Designing a minibinder against a Pseudomonas DUF1353 domain-containing protein

The starting design is a 94-residue minibinder with two helices, and it has no convincing predicted position on its target, a DUF1353 domain-containing protein from Pseudomonas. All structures here are computed, and every effect comes from comparing predicted interfaces, not from measurement.

Target: MAFHSDLVLRQSPTSRRWELAESLRYLTRDNRWAVVPAGYPASIVGPAPIVRAVILHRYLYAHLAQVFSKTEADRIFYRALQEGEVSRPVACAMWFGARVIGRCTWKRAGWAKRA

Starting binder: QEVVNIEAEDEDDFLLEFFEKVFDIIDEIVKKGKSAKFIVNVKSKVKVKKFEDFIKSELQFMAKTLDPDGKWEVELEIEDGDDSSRIEVEVIKL

Predicted structure:
């Protein structure tokens, strides 16, 4: 199990936005810790396994880029989804979107309009 | 003809390595607008033939996402060996 903590959320009393109530702790396969601190912003979009993976991924990009490359962060994202029993097709689709954010989103949006 | 080599310890490593490398190749193929074929050699004990339908579906989706105005078909030939597998990918412009 790579996650060593539960996803615990709270609504900030001042901003009324959702955030981590407790640190989110993740141990990589090569034994490096990624710890998202309590208070980090959370978006409540989807089931808990997806929410925790998204929070971790954003934190890796925003705050741990000196430790984890983009490729590593995207692989951690995929594995975090898999631990939450997100199916391989869905996890691959979410990984694909993360890898090609912007360009993939632009092409998909244009494709949907034309269809 | 481009040849790609990957190594993988498990099925998920294989899928991630495969799609990471193949994404760039398919992006280039659709930009050129011509059918092309490439080969992926997988150094692994993981048997990959079982993913054939999944891989085909994802590569077709990938080509359509990268070139929504184009019409593309993806064909695969997969051969599993003892310690390696060979995936032949043909991206066909219709």

Each step mutates the binder in the best design so far and is compared with that design.

Binder Asp27 lies in the first helix and has no contacts that can be trusted. What is the predicted verdict on p.Asp27Gly? Neutral. Removing this acidic side chain leaves the binder's position just as uncertain, and the starting design stays.

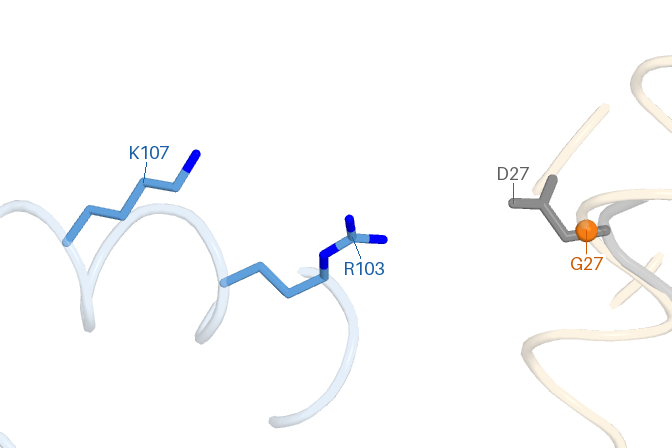
The p.Asp27Gly site near target Arg103 and Lys107, with the old side chain gray, the new residue orange and the target's residues blue. Dashes in these pictures mark polar contacts in a single prediction; the text goes by what most predictions agree on, which may be fewer bonds.

Is predicted binding impaired by p.Leu15Gly/p.Leu16Tyr/p.Leu66Phe/p.Pro68Glu? These alter two first-helix leucines, a second-helix leucine and a loop proline, none with known partners. Yes, it is impaired. The variant also lacks a reliable placement, so contacts cannot explain the decline.

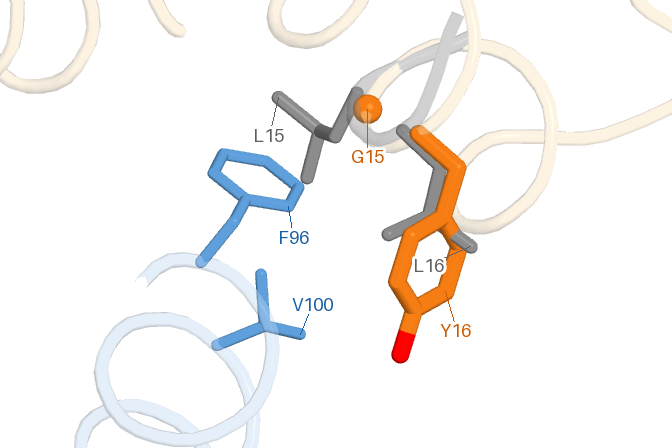
The p.Leu16Tyr and p.Leu15Gly sites with target Phe96 and Val100, the old binder overlaid on the new pose.

Binder Asp10 and Phe51 sit in loops, and Asp12 and Leu16 in the first helix, all without established contacts. Would p.Asp10Gln/p.Asp12Gln/p.Leu16Glu/p.Phe51Asp be expected to bind less well than the starting design? Yes, less well. Two acids become neutral and two hydrophobic residues become acidic, but with no dependable pose the cause stays open.

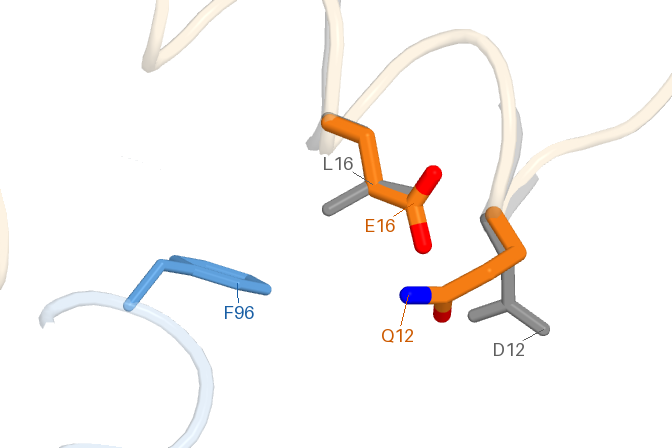
The p.Asp12Gln and p.Leu16Glu sites with target Phe96, the old binder overlaid on the new pose.

Say we make p.Asp10Glu/p.Glu58Met, lengthening a loop acid and replacing a second-helix acid, neither with a known partner. Gain, loss or no real change in predicted binding? A large gain, and both mutations are kept. The binder now settles into a defined position. Its Glu10 forms salt bridges with target Arg29 and Arg79, while its Met58 grazes target Cys92 and Phe96. Longer reach toward the arginines and removal of a charge beside a nonpolar patch could both help.

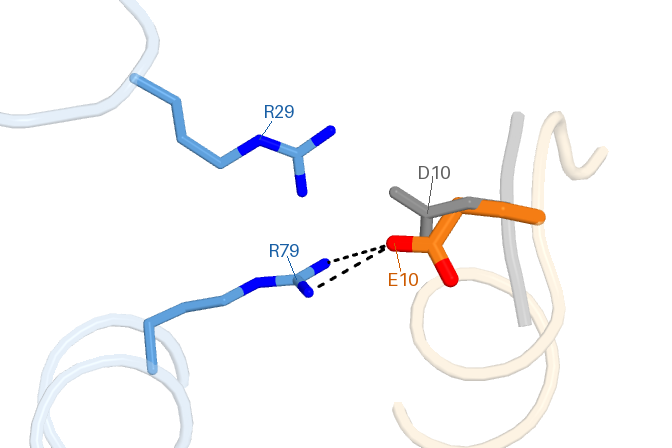
The p.Asp10Glu site with target Arg29 and Arg79.

Binder Leu16 now rests against target Arg75, Tyr78 and Trp95, and binder Glu20 pairs with that arginine and touches that tryptophan. Binder Phe23 covers target Phe96, Arg99, Val100 and Arg103, while binder Phe54 meets target Pro89 and Cys92. Does p.Leu16Asn/p.Glu20Gln/p.Phe23Ala/p.Phe54His weaken predicted binding? Yes, greatly. The defined pose disappears, probably because so much nonpolar contact goes along with a salt bridge.

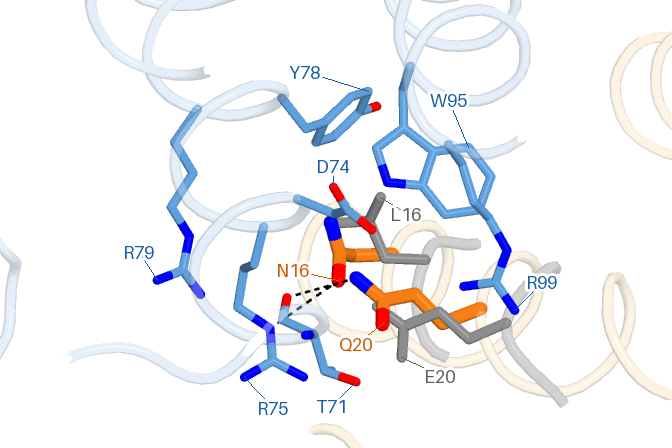
The p.Glu20Gln and p.Leu16Asn sites with target Thr71, Asp74, Arg75, Tyr78, Arg79, Trp95 and Arg99.

What is the computed verdict on p.Phe23Tyr alone, which adds a hydroxyl to the ring lying across target Phe96, Arg99, Val100 and Arg103? Neutral, and it is not adopted here. The tyrosine keeps target Phe96 and Val100 but leaves the two arginines, suggesting that those contacts add little.

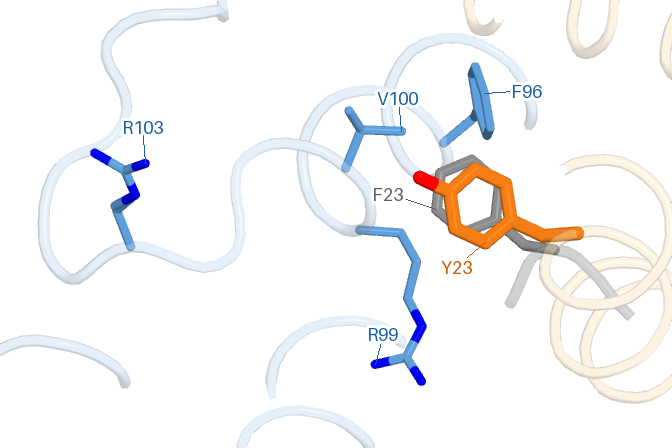
The p.Phe23Tyr site with target Phe96, Arg99, Val100 and Arg103.

Binder Phe54 leans on target Pro89 and Cys92. Is predicted binding impaired by p.Phe54Leu? Not at all; it is enhanced, and the leucine is carried forward. It retains only the proline contact, so the gain is not explained by added contacts. A smaller hydrophobic side chain may simply fit more easily here.

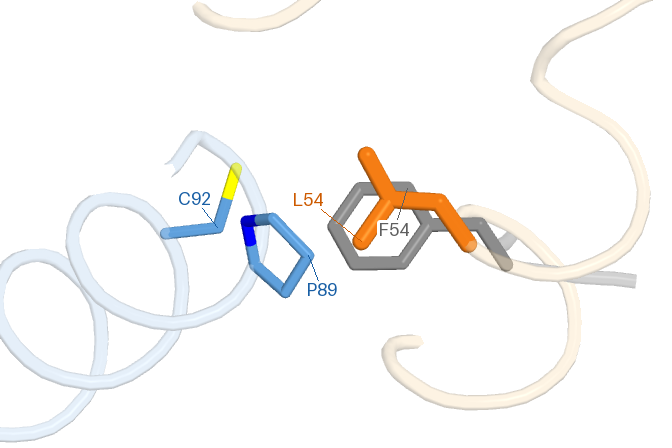
The p.Phe54Leu site with target Pro89 and Cys92.

Binder Glu10 pairs with target Arg79, and binder Met62, in the second helix, touches target Phe96. Would p.Glu10Asp/p.Met62Trp be expected to bind less well than the best design so far? Yes, much less well. The aspartate keeps the salt bridge, and the tryptophan reaches target Phe96, Val100 and Cys104. Binder Glu17 and Asp24 even gain bridges to target Arg75 and Arg103, respectively. However, binder Phe19 loses target Cys92, binder Phe23 loses target Arg99, and binder Thr65 loses target Phe96. The bulky ring may displace its neighbors, though the shorter acid could share the blame.

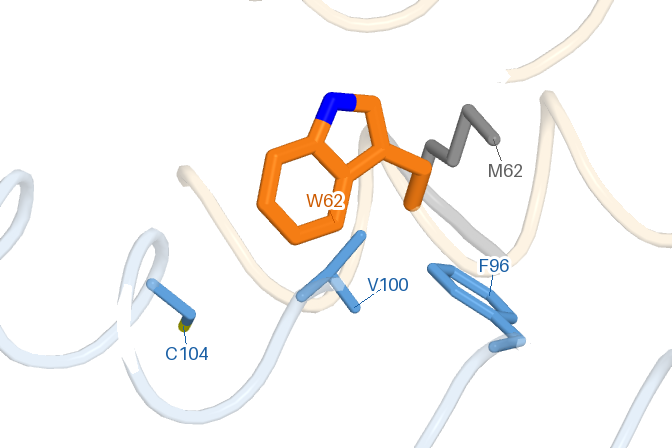
The p.Met62Trp site with target Phe96, Val100 and Cys104, the old binder overlaid on the new pose.

Binder Leu15 brushes target Tyr78 and Arg88, and binder Glu17 brushes target Arg75. Binder Glu20 bridges to that same arginine, and binder Thr65 rests on target Phe96. Say we introduce p.Leu15Phe/p.Glu17Arg/p.Glu20Lys/p.Thr65Ser. Does predicted binding rise, fall or hold? It falls sharply, and no reliable pose remains. Two new positive charges facing an arginine are a plausible cause, although the other mutations may contribute.

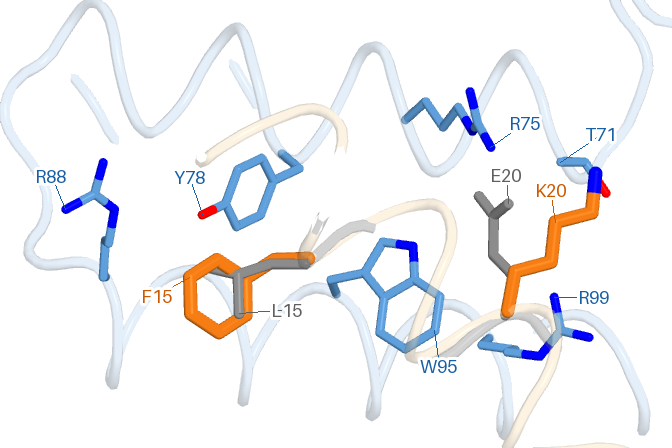
The p.Glu20Lys and p.Leu15Phe sites with target Thr71, Arg75, Tyr78, Arg88, Trp95 and Arg99, the variant overlaid on the earlier design's pose.

Binder Asp13 bridges to target Arg29 and Arg79, and binder Leu16 sits against target Arg75, Tyr78 and Trp95. Binder Phe19 meets target Cys92 and Trp95, while binder Met62 meets target Phe96. Does p.Asp13Asn/p.Leu16Met/p.Phe19Asn/p.Met62Phe weaken modelled binding? Yes, severely, and the binder's placement becomes uncertain again. Neutralizing a paired acid and putting a polar amide against the tryptophan both look costly, but neither is tested alone.

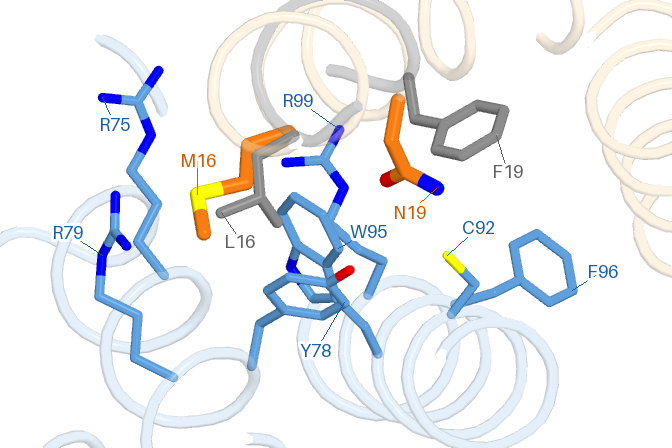
The p.Leu16Met and p.Phe19Asn sites with target Arg75, Tyr78, Arg79, Cys92, Trp95, Phe96 and Arg99.

Binder Asp12 hydrogen-bonds to target Tyr78 and Gln82 and pairs with target Arg88. Binder Phe23 and Phe61 both touch target Phe96, and binder Lys31 lies near the like charge of target Arg103. What is the predicted verdict on p.Asp12Asn/p.Phe23Tyr/p.Lys31Tyr/p.Phe61Asp? Detrimental. Binder Asn12 hydrogen-bonds to target Tyr78 and Arg88 but cannot form a salt bridge, and binder Asp61 only skims the target's ring. These losses seem to outweigh removing the repulsion at position 31, since Tyr23 was neutral alone.

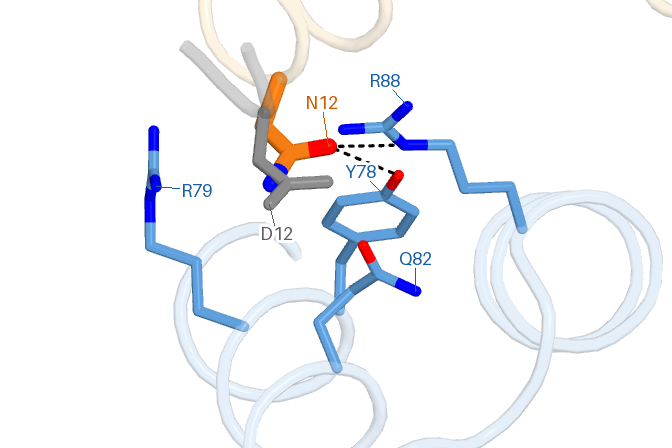
The p.Asp12Asn site with target Tyr78, Arg79, Gln82 and Arg88.

Binder Glu11 pairs with target Arg88, while binder Ile25 has no lasting partner. Binder Phe23 covers target Phe96, Arg99 and Val100, and binder Phe61 also meets Phe96. Is predicted binding impaired by p.Glu11Asp/p.Phe23Tyr/p.Ile25Val/p.Phe61Leu? No, it improves, and all four are kept. Binder Asp11 gives up the salt bridge, Tyr23 loses target Val100, and Val25 makes no steady contact. Binder Leu61 stays on target Phe96, while binder Leu54 picks up target Cys92. The second helix may seat better, but the contacts do not single out a cause.

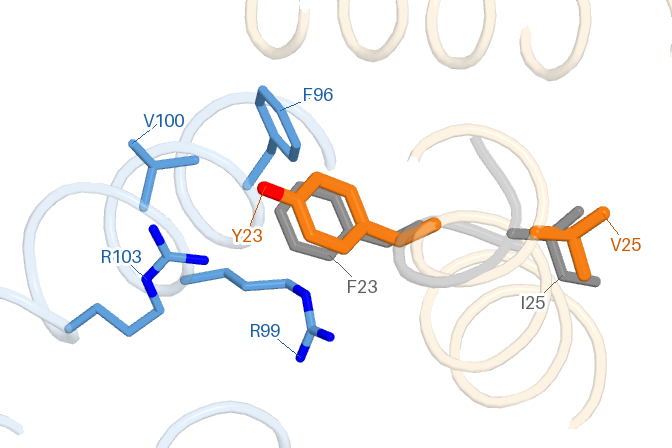
The p.Phe23Tyr and p.Ile25Val sites with target Phe96, Arg99, Val100 and Arg103.

Binder Glu17 only just reaches target Arg75, and binder Asp24 pairs with target Arg99. Would p.Glu17Asp/p.Asp24Glu be expected to bind less well than the best design so far? No, about as well, so neither is kept. Binder Asp17 gains a bridge to target Arg75, Glu24 maintains the existing one, and Met58 adds contact with target Ala93. Either length of acid appears acceptable at these sites.

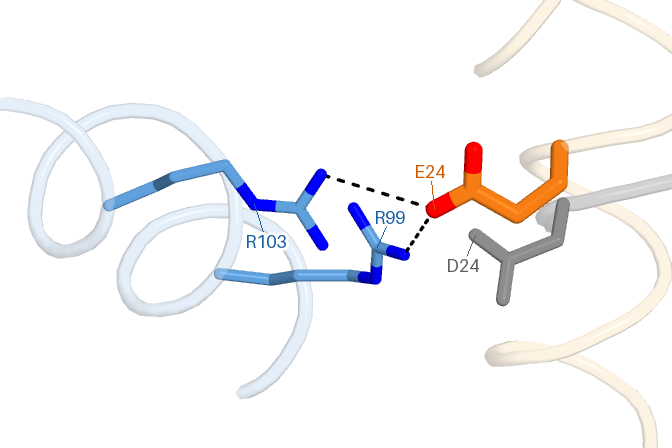
The p.Asp24Glu site with target Arg99 and Arg103.

Binder Leu16, Glu17 and Glu20 cluster around target Arg75, with Leu16 and Glu20 also on target Trp95, while binder Tyr23 lies on target Phe96 and Arg99. Say we build in p.Leu16Glu/p.Glu17Tyr/p.Glu20Phe/p.Tyr23Phe. Gain, loss or no real change in computed binding? A large loss, with no trustworthy pose. The likely trouble is that charge replaces hydrophobic packing while rings replace the acids beside the arginine.

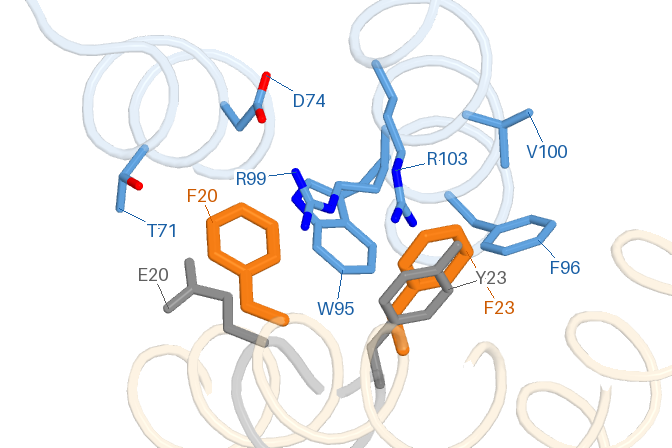
The p.Glu20Phe and p.Tyr23Phe sites with target Thr71, Asp74, Trp95, Phe96, Arg99, Val100 and Arg103.

Binder Glu17 is at the fringe of target Arg75, and binder Ile26, in the first helix, has no steady partner. Does p.Glu17Asp/p.Ile26Leu weaken predicted binding? No, it looks unaffected, and the design stays as it is. Binder Asp17 again bridges to the arginine, and Leu26 stays clear of the target. Binder Met58 gains target Ala93 as binder Tyr23 loses target Arg99, perhaps an even trade.

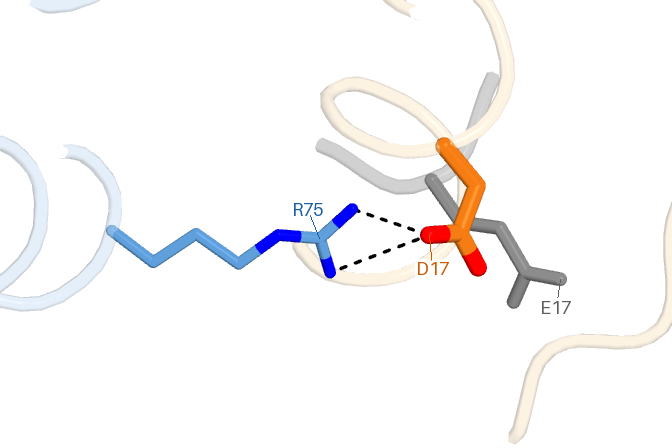
The p.Glu17Asp site with target Arg75.

Binder Lys32 and Ala63, one in each helix, make no persistent target contact. What is the modelled verdict on p.Lys32Ala/p.Ala63Leu? Neutral, and neither is retained. The replacements also stay off the interface, which probably explains why charge and size matter little here.

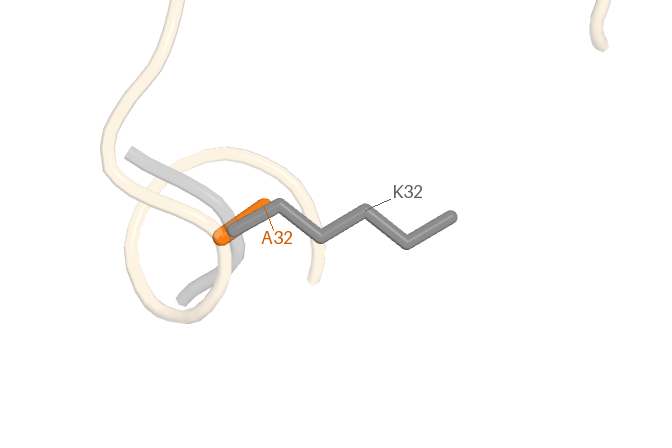
The p.Lys32Ala site, with no target residue close enough to be drawn.

Is predicted binding impaired by p.Glu17Asp/p.Asp83Asn, which changes the acid brushing target Arg75 and a loop acid with no steady partner? No, it is preserved, with no gain to carry forward. Binder Asn83 remains uninvolved, and Asp17 once more forms its bridge. That bridge may add little because binder Glu20 already pairs with the same arginine.

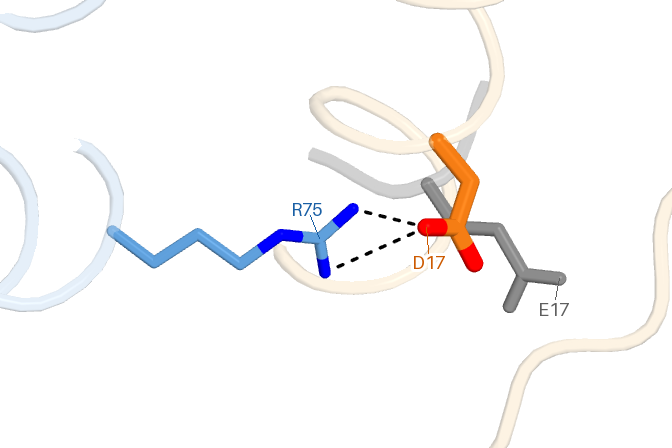
The p.Glu17Asp site beside target Arg75.

Binder Tyr23 lies against target Phe96 and Arg99. Would p.Tyr23Ala be expected to bind less well than the best design so far? No, about as well, and the tyrosine stays. Alanine keeps only a faint touch on the arginine, so the ring appears dispensable in this design. This hints that the earlier collapse involving Ala23 owed more to the accompanying mutations.

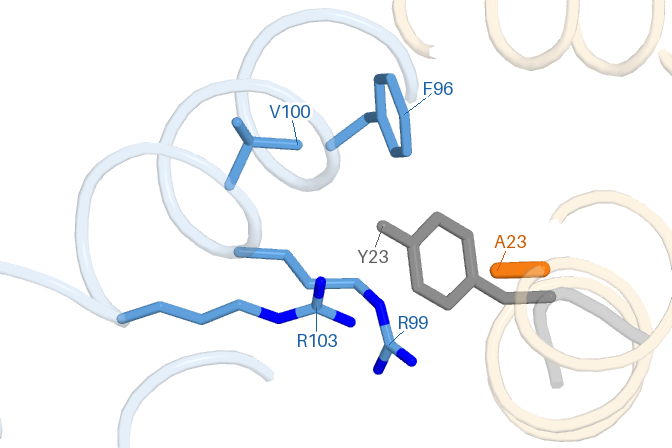
The p.Tyr23Ala site with target Phe96, Arg99, Val100 and Arg103.

Binder Asp11 grazes target Arg88, and binder Thr65 nestles against target Phe96 and Val100. Say we make p.Asp11Glu/p.Thr65Gly. Gain, loss or no real change in predicted binding? Loss. Binder Glu11 restores its salt bridge, but Gly65 loses both contacts and binder Leu61 also leaves target Phe96. Target Arg99 trades binder Tyr23 and Asp24 for Glu20. Glycine offers no side chain and tends to loosen helices, making it the likelier cause, though it is not isolated.

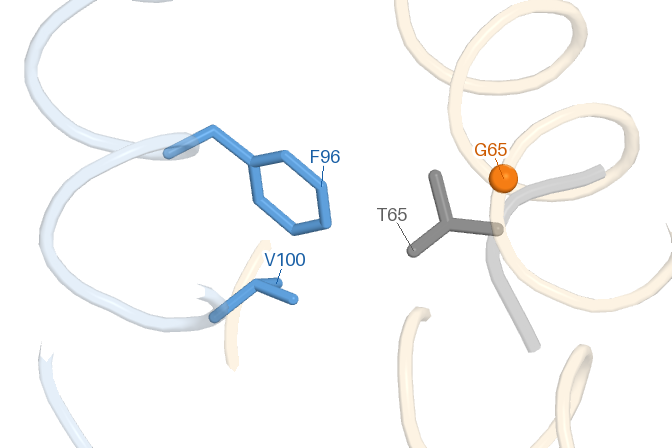
The p.Thr65Gly site with target Phe96 and Val100.

The best design overall carries p.Asp10Glu/p.Glu11Asp/p.Phe23Tyr/p.Ile25Val/p.Phe54Leu/p.Glu58Met/p.Phe61Leu. It is predicted to bind far better than the start, through a well-defined interface.

Its sequence: QEVVNIEAEEDDDFLLEFFEKVYDVIDEIVKKGKSAKFIVNVKSKVKVKKFEDLIKSMLQLMAKTLDPDGKWEVELEIEDGDDSSRIEVEVIKL

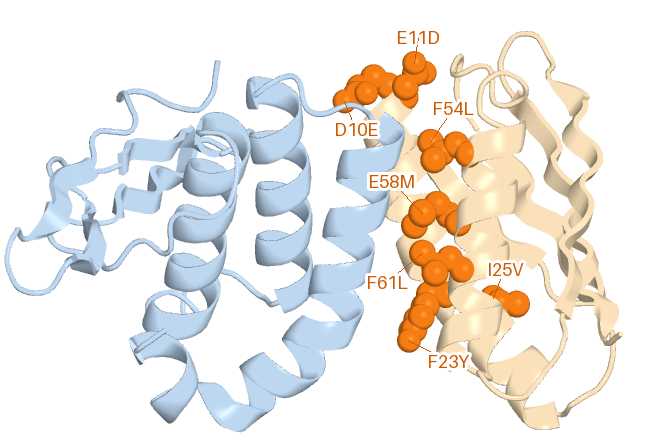
The whole final complex, with the target pale blue, the binder pale orange and side chains that differ from the start as orange spheres.

Against this target, the predictions favor hydrophobic packing bordered by acids. Binder Leu16 and Phe19 cover target Trp95. Binder Leu54 fits against target Arg88, Pro89 and Cys92, while binder Met58, Leu61, Met62 and Thr65 surround target Phe96. Medium-sized, largely nonpolar side chains seem to suit this second helix, with position 54 giving the only improvement isolated to one mutation.

The predictions also favor acids facing the target's arginines: binder Glu10 and Asp13 at Arg79, Asp13 also at Arg29, Asp12 at Arg88, Glu20 at Arg75 and Asp24 at Arg99. Binder position 23 is tolerant, and an extra salt bridge from position 17 brings no clear benefit.

The changes to avoid, all inferred from combined mutations, are removing the acids at binder positions 12, 13 or 20, placing positive charge near target Arg75, putting polar residues at binder positions 16, 19 or 61, enlarging position 62 to an aromatic ring, and stripping position 65 to glycine.